The target is a bacterial YkgJ family cysteine cluster protein: MARMAKRAEKQEDLRFECTECGLCCTRRGKYAHVYLEDAEVDALARFLSLSRRAFLRRFTFVDELGWRQLRFPEQACPFLDQASGRCRVYPARPVQCRTFPFWREMIGPRGWTAEAKSLCEGVGRGRRYSRGEVEALFAQMDEWDGG

The starting binder is a nanobody: QVQLVESGGGPVEAGGSLRLSCAASGRTKRLLAMAWFRQAPGKEREFLSVLSWRNGSTSIADSVKGRFTMSRDPAKITVYLQMNGLKPEDTAVYYCAAMRRFGISSSDSEGSYGDWGQGTQVTVSS

Computed backbone of the complex, before any changes:
């Protein structure tokens, strides 16, 4: 049974695997800001066996607009293991990090955008994510974004 | 995927006042800030003002400080730009912009804003 080429191209364009490259975890001027809600602060603090107050002091700051962000000392996430490229808090990642690169902004009509490819080595590699899986990831960001 | 609708533009005589409105709808849960920009013919888009959705504080560009003020109605998810003492140099298309989950650049950079309205024309006659 023949399949339309445009459907096959869309499925192949949505491949992803984490290669532990660390690119999404480095601050590049205008690129990486990780915003933390109270629930995400609590989850990270719990994972690290820190009090909320200790976690806030060591790992966060309040920006010029009043929003809480993760600190990026020396332009890298404090939880990036530089030697391995792994995230030390992977199971407790904030929603922003947990859903990356599956953001609506990173996926266009023909698949991964050039920006997505520049931010993540694993875009276009690894297993295929079905439309349903992609939509479930979008729904997580939708709930986080739009309530 | 924040929809932004500007209104309140139009012709006005020099020295006059206008109040622009921008209503936000859609995915507003993570709205970090809303801002006003303008673009005069043949010029680059210019930052005017930003309002933090966290606490309502505002910052105004030096070029319009003292004449323009930004405010909000949080219940309507709407921001306003009050423009007083208008000059012919203020003639431009005025754009509302929303910053959701990325403060990628400074709040006065258009690259920090992912959602934009279609704009409303303000024309100031002498």
């Amino acid at each position: 049974m023949a399949r339309m080429a445009k459907r096959a191209e869309k499925q192949e364009d949505l491949r992803f695997e984490c290669t532990e490259c660390g690119l999404c975890c480095t601050r590049r001027g205008k690129y990486a800001h990780v915003y933390l809600e109270d629930a995400e602060v609590d989850a990270l603090a719990r994972f690290l066996s820190l009090s909320r107050r200790a976690f806030l002091r060591r790992f966060t700051f309040v920006d010029e607009l009043g929003w809480r962000q993760l600190r990026f000392p020396e332009q890298a996430c404090p939880f990036l293991d530089q030697a391995s490229g792994r995230c030390r808090v992977y199971p407790a990642r904030p929603v922003q990090c947990r859903t990356f690169p599956f953001w609506r902004e990173m996926i266009g009509p023909r698949g991964w955008t050039a920006e997505a490819k520049s931010l993540c080595e694993g875009v276009g590699r690894g297993r295929r994510y079905s439309r349903g899986e992609v939509e479930a990831l979008f729904a997580q960001m939708d709930e986080w974004d739009g309530g | 995927q924040v929809q932004l609708v500007e209104s309140g533009g139009g012709p006005v005589e020099a020295g006059g006042s206008l109040r622009l409105s921008c209503a936000a709808s859609g995915r507003t849960k993570r709205l970090l800030a809303m801002a006003w920009f303008r673009q005069a013919p043949g010029k680059e888009r210019e930052f005017l003002s930003v309002l933090s959705w966290r606490n309502g504080s505002t910052s105004i560009a030096d070029s319009v400080k003292g004449r323009f003020t930004m405010s909000r109605d949080p219940a309507k998810i709407t921001v306003y730009l009050q423009m007083n003492g208008l000059k012919p140099e203020d003639t431009a298309v005025y754009y509302c912009a929303a910053m959701r989950r990325f403060g990628i650049s400074s709040s006065d950079s258009e690259g920090s804003y992912g959602d934009w309205g279609q704009g409303t024309q303000v024309t100031v006659s002498s």

The site combines the target's strand residues Tyr35, Gly66 and Trp67, helix residues including Glu105 and Met141, and loop residues including His33, Leu65 and Trp144. Numbering is sequential along each chain, not an antibody scheme. All structures and outcomes here are computed, not measured. Each step changes the parent, the best design so far.

What does Arg30→Gly do in the binder's CDR1, where the arginine forms a salt bridge with the target's Glu37, hydrogen-bonds to its Trp144 backbone and lies against Trp144 and Asp145? Predicted binding is greatly reduced, and the parent stays. The variant cannot be placed reliably, perhaps because glycine both removes the side chain and loosens the loop.

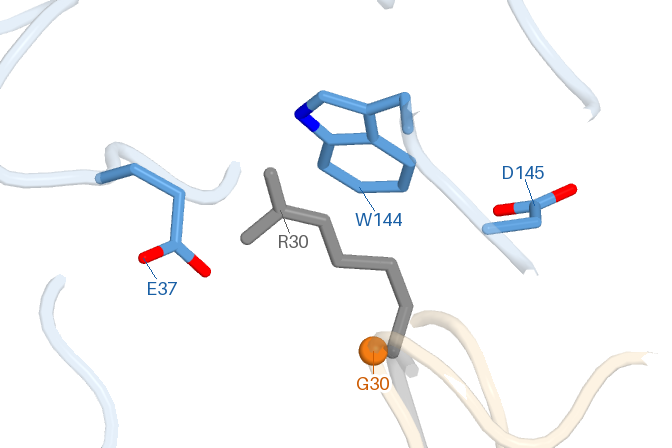
Arg30→Gly overlaid on the parent near Glu37, Trp144 and Asp145, with the old side chain gray, the new residue orange and target residues blue. In every panel, a dashed line is a polar contact in that particular model; only those that persist from model to model count as bonds in the text.

In CDR3, Phe102 rests against the target's Gln96 and Trp103. How does Phe102→Arg fare? The modelled interaction gets weaker, so phenylalanine is kept. No dependable complex emerges; a flexible, charged chain is probably a poor substitute for a ring beside tryptophan.

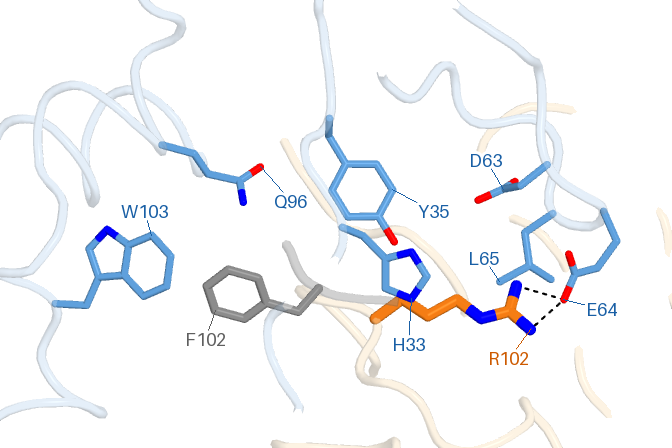
Phe102→Arg with target residues including Gln96 and Trp103.

What follows from Ala33→Trp, at a CDR1 position touching the target's Leu65? The variant is predicted to bind far more weakly and is dropped. Its placement is uncertain, but the space beside Leu65 likely fits a methyl group much better than an indole.

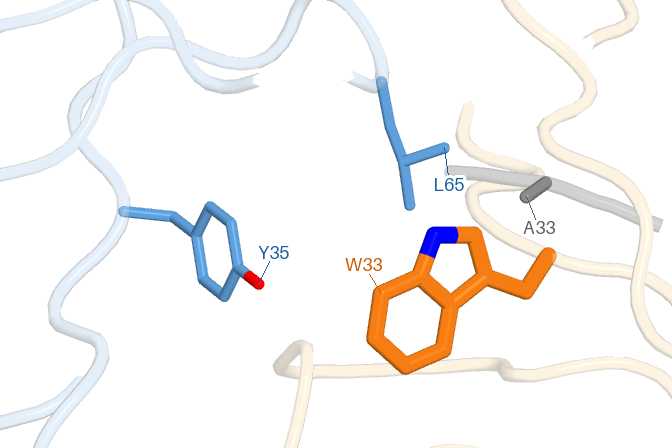
Ala33→Trp near the target's Tyr35 and Leu65.

CDR2's Ser52 also touches the target's Leu65 and hydrogen-bonds to its backbone. What is the effect of Ser52→Thr? Predicted binding falls sharply, and serine stays. The model finds no convincing arrangement. Threonine retains a hydroxyl, so its extra methyl may crowd the contact or misdirect the bond.

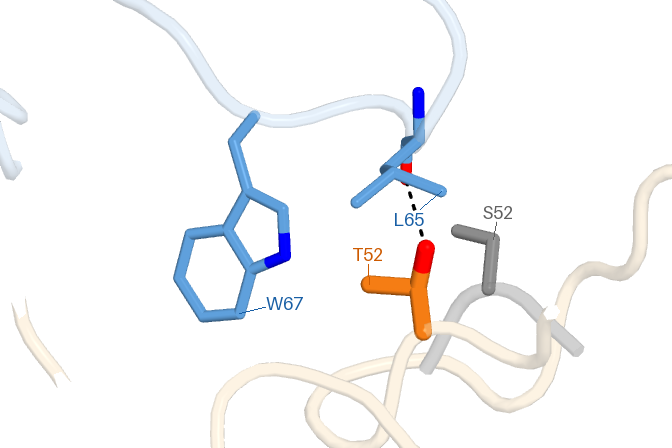
Ser52→Thr near the target's Leu65 and Trp67.

And Ser52→Trp, replacing that same contact with the target's Leu65? The modelled interaction gets much weaker, leaving the parent in place. Again the binding position is unresolved. Together, the two replacements suggest very little spare room.

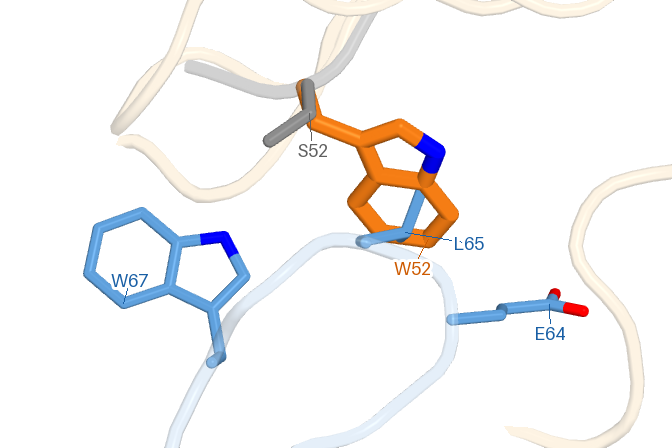
Ser52→Trp overlaid on the parent near the target's Glu64, Leu65 and Trp67.

What happens with Arg27→Thr, Asn55→Gly and Arg100→Lys together? Arg27 in CDR1 pairs with the target's Asp142 but sits near its like-charged Arg104. Asn55 in CDR2 grazes the target's Leu65 and Gly66, and Arg100 in CDR3 forms salt bridges with its Glu105 and Asp145. Predicted binding is greatly reduced, and none is kept. With three changes and no trustworthy structure, the cause cannot be assigned.

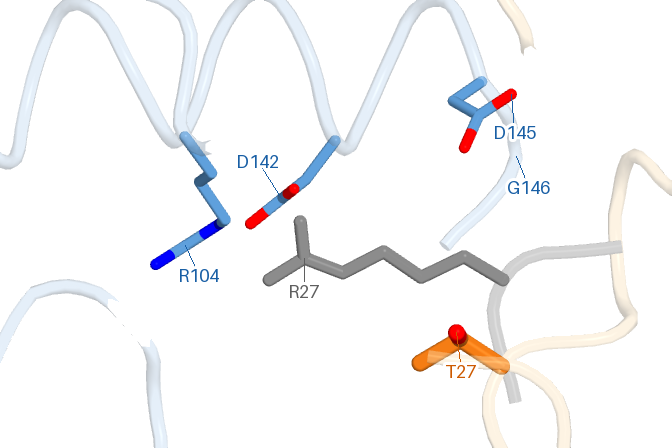
Arg27→Thr near the target's Arg104, Asp142, Asp145 and Gly146.

Gly103 in CDR3 hydrogen-bonds through its backbone to the target's His33. What comes of Gly103→Lys? This variant is predicted to bind more weakly and is set aside. It has no well-defined placement; the close backbone approach may depend on glycine's small size or flexibility.

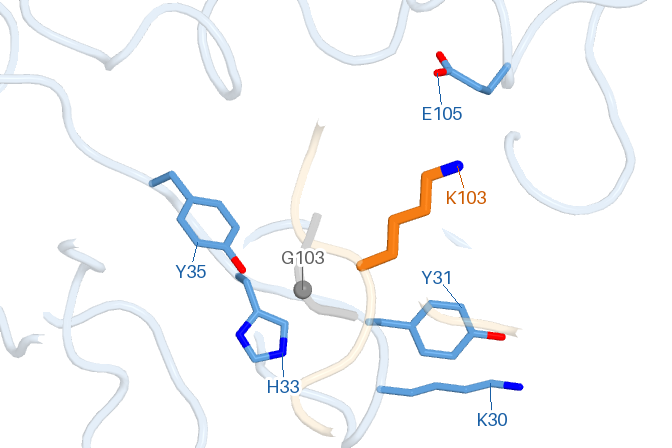
Gly103→Lys overlaid on the parent near the target's Lys30, Tyr31 and His33.

How does the interface respond to Arg101→Met, where the CDR3 arginine forms salt bridges with the target's Glu105 and Asp145 and contacts its Met141, Trp144 and Asp145? The modelled interaction gets stronger, and this becomes the parent. Methionine nestles among the target's Tyr35, Gln96, Met141 and Trp144, a largely nonpolar setting that probably suits it better than a charge. Nearby, the binder's Arg30 gains contact with the target's Met141 and loses Glu37, while its Lys29 leaves the target's Gly146.

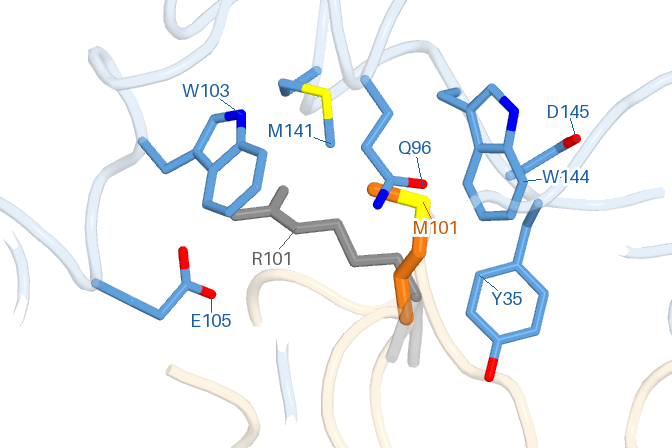
Arg101→Met with target residues including Tyr35, Gln96, Met141 and Trp144.

Leu32 in CDR1 now lies against the target's Tyr35, Trp67 and Trp144, with a backbone hydrogen bond to Trp67. What does Leu32→Phe bring? Predicted binding drops steeply, so leucine remains. The complex is too uncertain to read, but a larger, rigid ring may not fit where leucine sits among three aromatics.

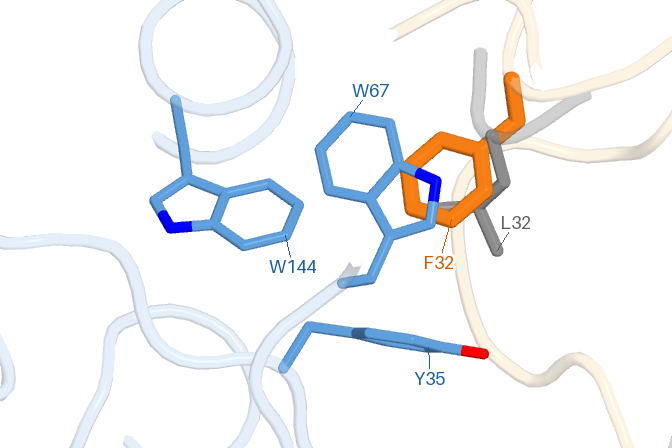
Leu32→Phe near the target's Tyr35, Trp67 and Trp144.

In this parent, the binder's Arg100 has a salt bridge with the target's Glu105. Where does Arg100→Asn lead? Predicted binding is improved, and the change is carried forward. Asparagine only brushes Glu105, so the contacts do not explain the gain, though the salt bridge appears dispensable.

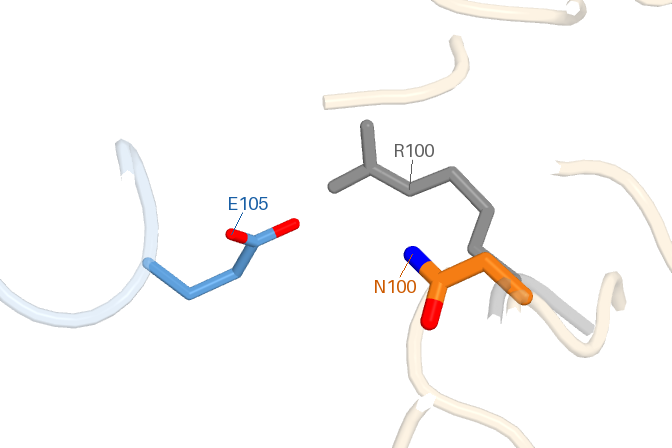
Arg100→Asn beside the target's Glu105.

What about Arg30→Pro, Trp53→Leu and Ile104→Val together? The binder's Arg30 now pairs with the target's Glu105 and touches its Met141 and Trp144. Trp53 in CDR2 skims the target's Trp67, while Ile104 in CDR3 contacts its His33 and Tyr35 and makes a backbone hydrogen bond to His33.

The variant is predicted to bind more tightly, and all three changes enter the parent. Proline keeps the Met141 and Trp144 contacts, and leucine still only skims Trp67. Valine retains the His33 bond and adds a backbone-to-backbone bond with the target's Lys30, while the binder's Asn100 gains a hydrogen bond to Glu105. The loops may be better seated, but this step cannot credit any one change.

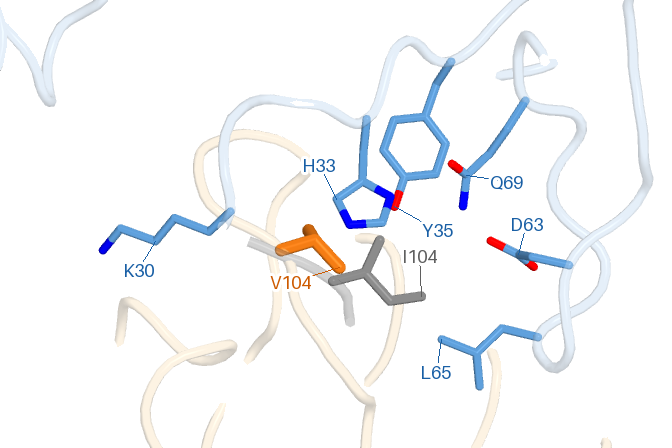
Ile104→Val with target residues including Lys30, His33 and Tyr35.

With the binder's Pro30 resting on the target's Met141 and Trp144, what does the reversal Pro30→Arg do? Predicted binding is essentially unchanged, and proline stays. Arginine regains the Glu105 salt bridge and touches the target's Met141 and Asp142. The binder's Lys29 also pairs with the target's Glu143, and its Gly103 gains a backbone bond to the target's Lys30. These additions bring no clear advantage, and the previous gain likely came from Leu53, Val104 or both.

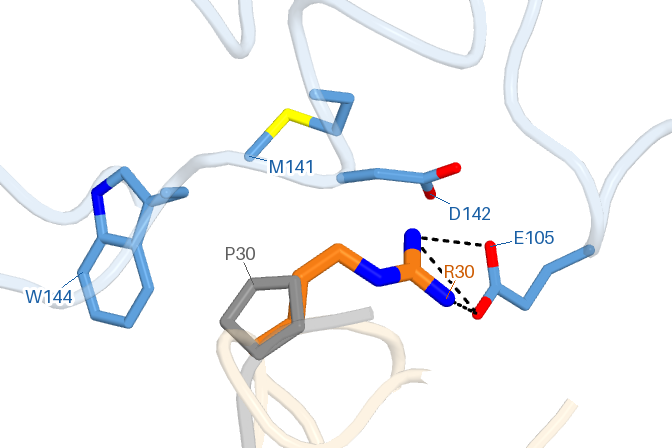
Pro30→Arg near the target's Glu105, Met141, Asp142 and Trp144.

Arg54 in CDR2 lies along the target's Gly66 and Trp67 and hydrogen-bonds to its Gly146 backbone. What results from Arg54→Val? The modelled interaction gets far weaker, and arginine is retained. The binder sits differently, with valine against the target's His33 and Tyr35. A short, nonpolar chain presumably cannot replace arginine's reach and hydrogen bond.

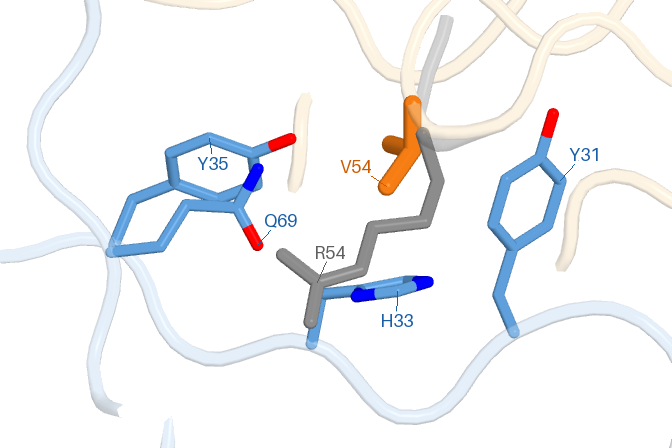
Arg54→Val, with the two binders overlaid, near the target's Tyr31, His33, Tyr35 and Gln69.

How do Leu31→Ile, Met99→Glu and Ser107→Gly fare together? Leu31 in CDR1 lightly touches the target's Trp67. In CDR3, Met99 and Ser107 both contact its Leu65, and Ser107 hydrogen-bonds to its Glu64. Predicted binding is greatly reduced, and the parent stands. No reliable structure results. Placing an acid near Leu65 and Glu64 could be costly, as could losing serine's hydroxyl, but the effects are not separated.

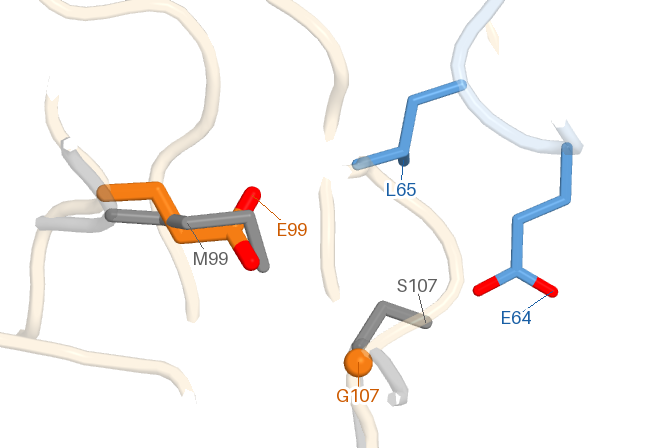
Ser107→Gly and Met99→Glu overlaid on the parent near the target's Glu64 and Leu65.

What happens with Ser52→Asn, Asn55→Asp and Val104→Pro? The binder's Ser52 touches and hydrogen-bonds to the target's Leu65, Asn55 grazes its Leu65 and Gly66, and Val104 makes backbone bonds with its Lys30 and His33. This variant is predicted to bind much more weakly and is discarded. The binder shifts: Asn52 and Asp55 make no lasting contact, and Pro104 just reaches the target's Arg104. Proline lacks a backbone hydrogen to donate, and asparagine may crowd position 52, but neither cause is isolated.

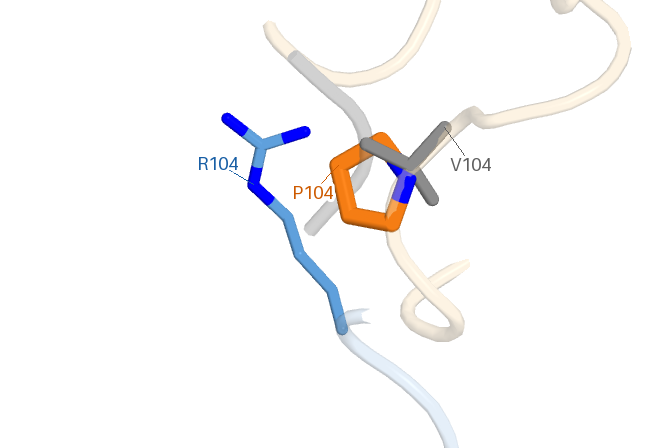
Val104→Pro, with the two binders overlaid, near the target's Arg104.

The best design carries Arg30→Pro, Trp53→Leu, Arg100→Asn, Arg101→Met and Ile104→Val. It is predicted to bind far more tightly than the start, with a confidently modelled interface: QVQLVESGGGPVEAGGSLRLSCAASGRTKPLLAMAWFRQAPGKEREFLSVLSLRNGSTSIADSVKGRFTMSRDPAKITVYLQMNGLKPEDTAVYYCAAMNMFGVSSSDSEGSYGDWGQGTQVTVSS

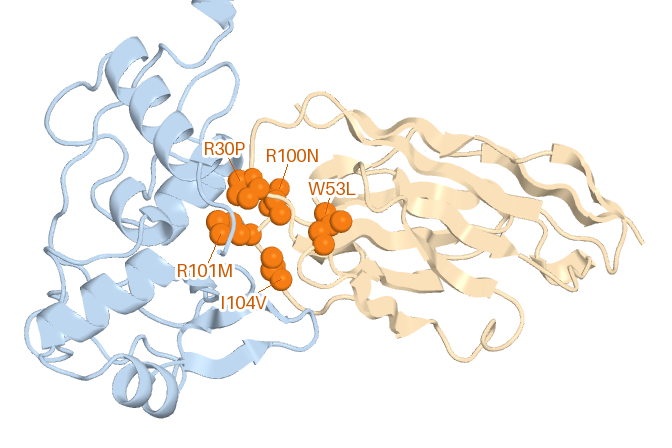
The final complex, with the target pale blue, the binder pale orange and side chains that differ from the start as orange spheres.

What, then, does this target want from a binder? The predictions favor nonpolar side chains on its aromatic and methionine surface: the binder's Leu32 against Tyr35, Trp67 and Trp144, Met101 against Tyr35, Met141 and Trp144, and Phe102 by Trp103. Around the target's Leu65, they favor the binder's small Ala33 and Ser52, with Met99 and Ser107 also in contact. Arg54 supplies reach to the target's Gly146 backbone, while Gly103 and Val104 suit the close approach to its Lys30 and His33. Binder position 30 accepts proline or arginine, and neutral asparagine serves at 100.

The predictions argue against extra bulk at binder positions 32, 33, 52 and 103, glycine at 30, arginine at 102 and valine at 54. They also caution against prizing salt bridges for their own sake, since giving them up at positions 100 and 101 improves predicted binding.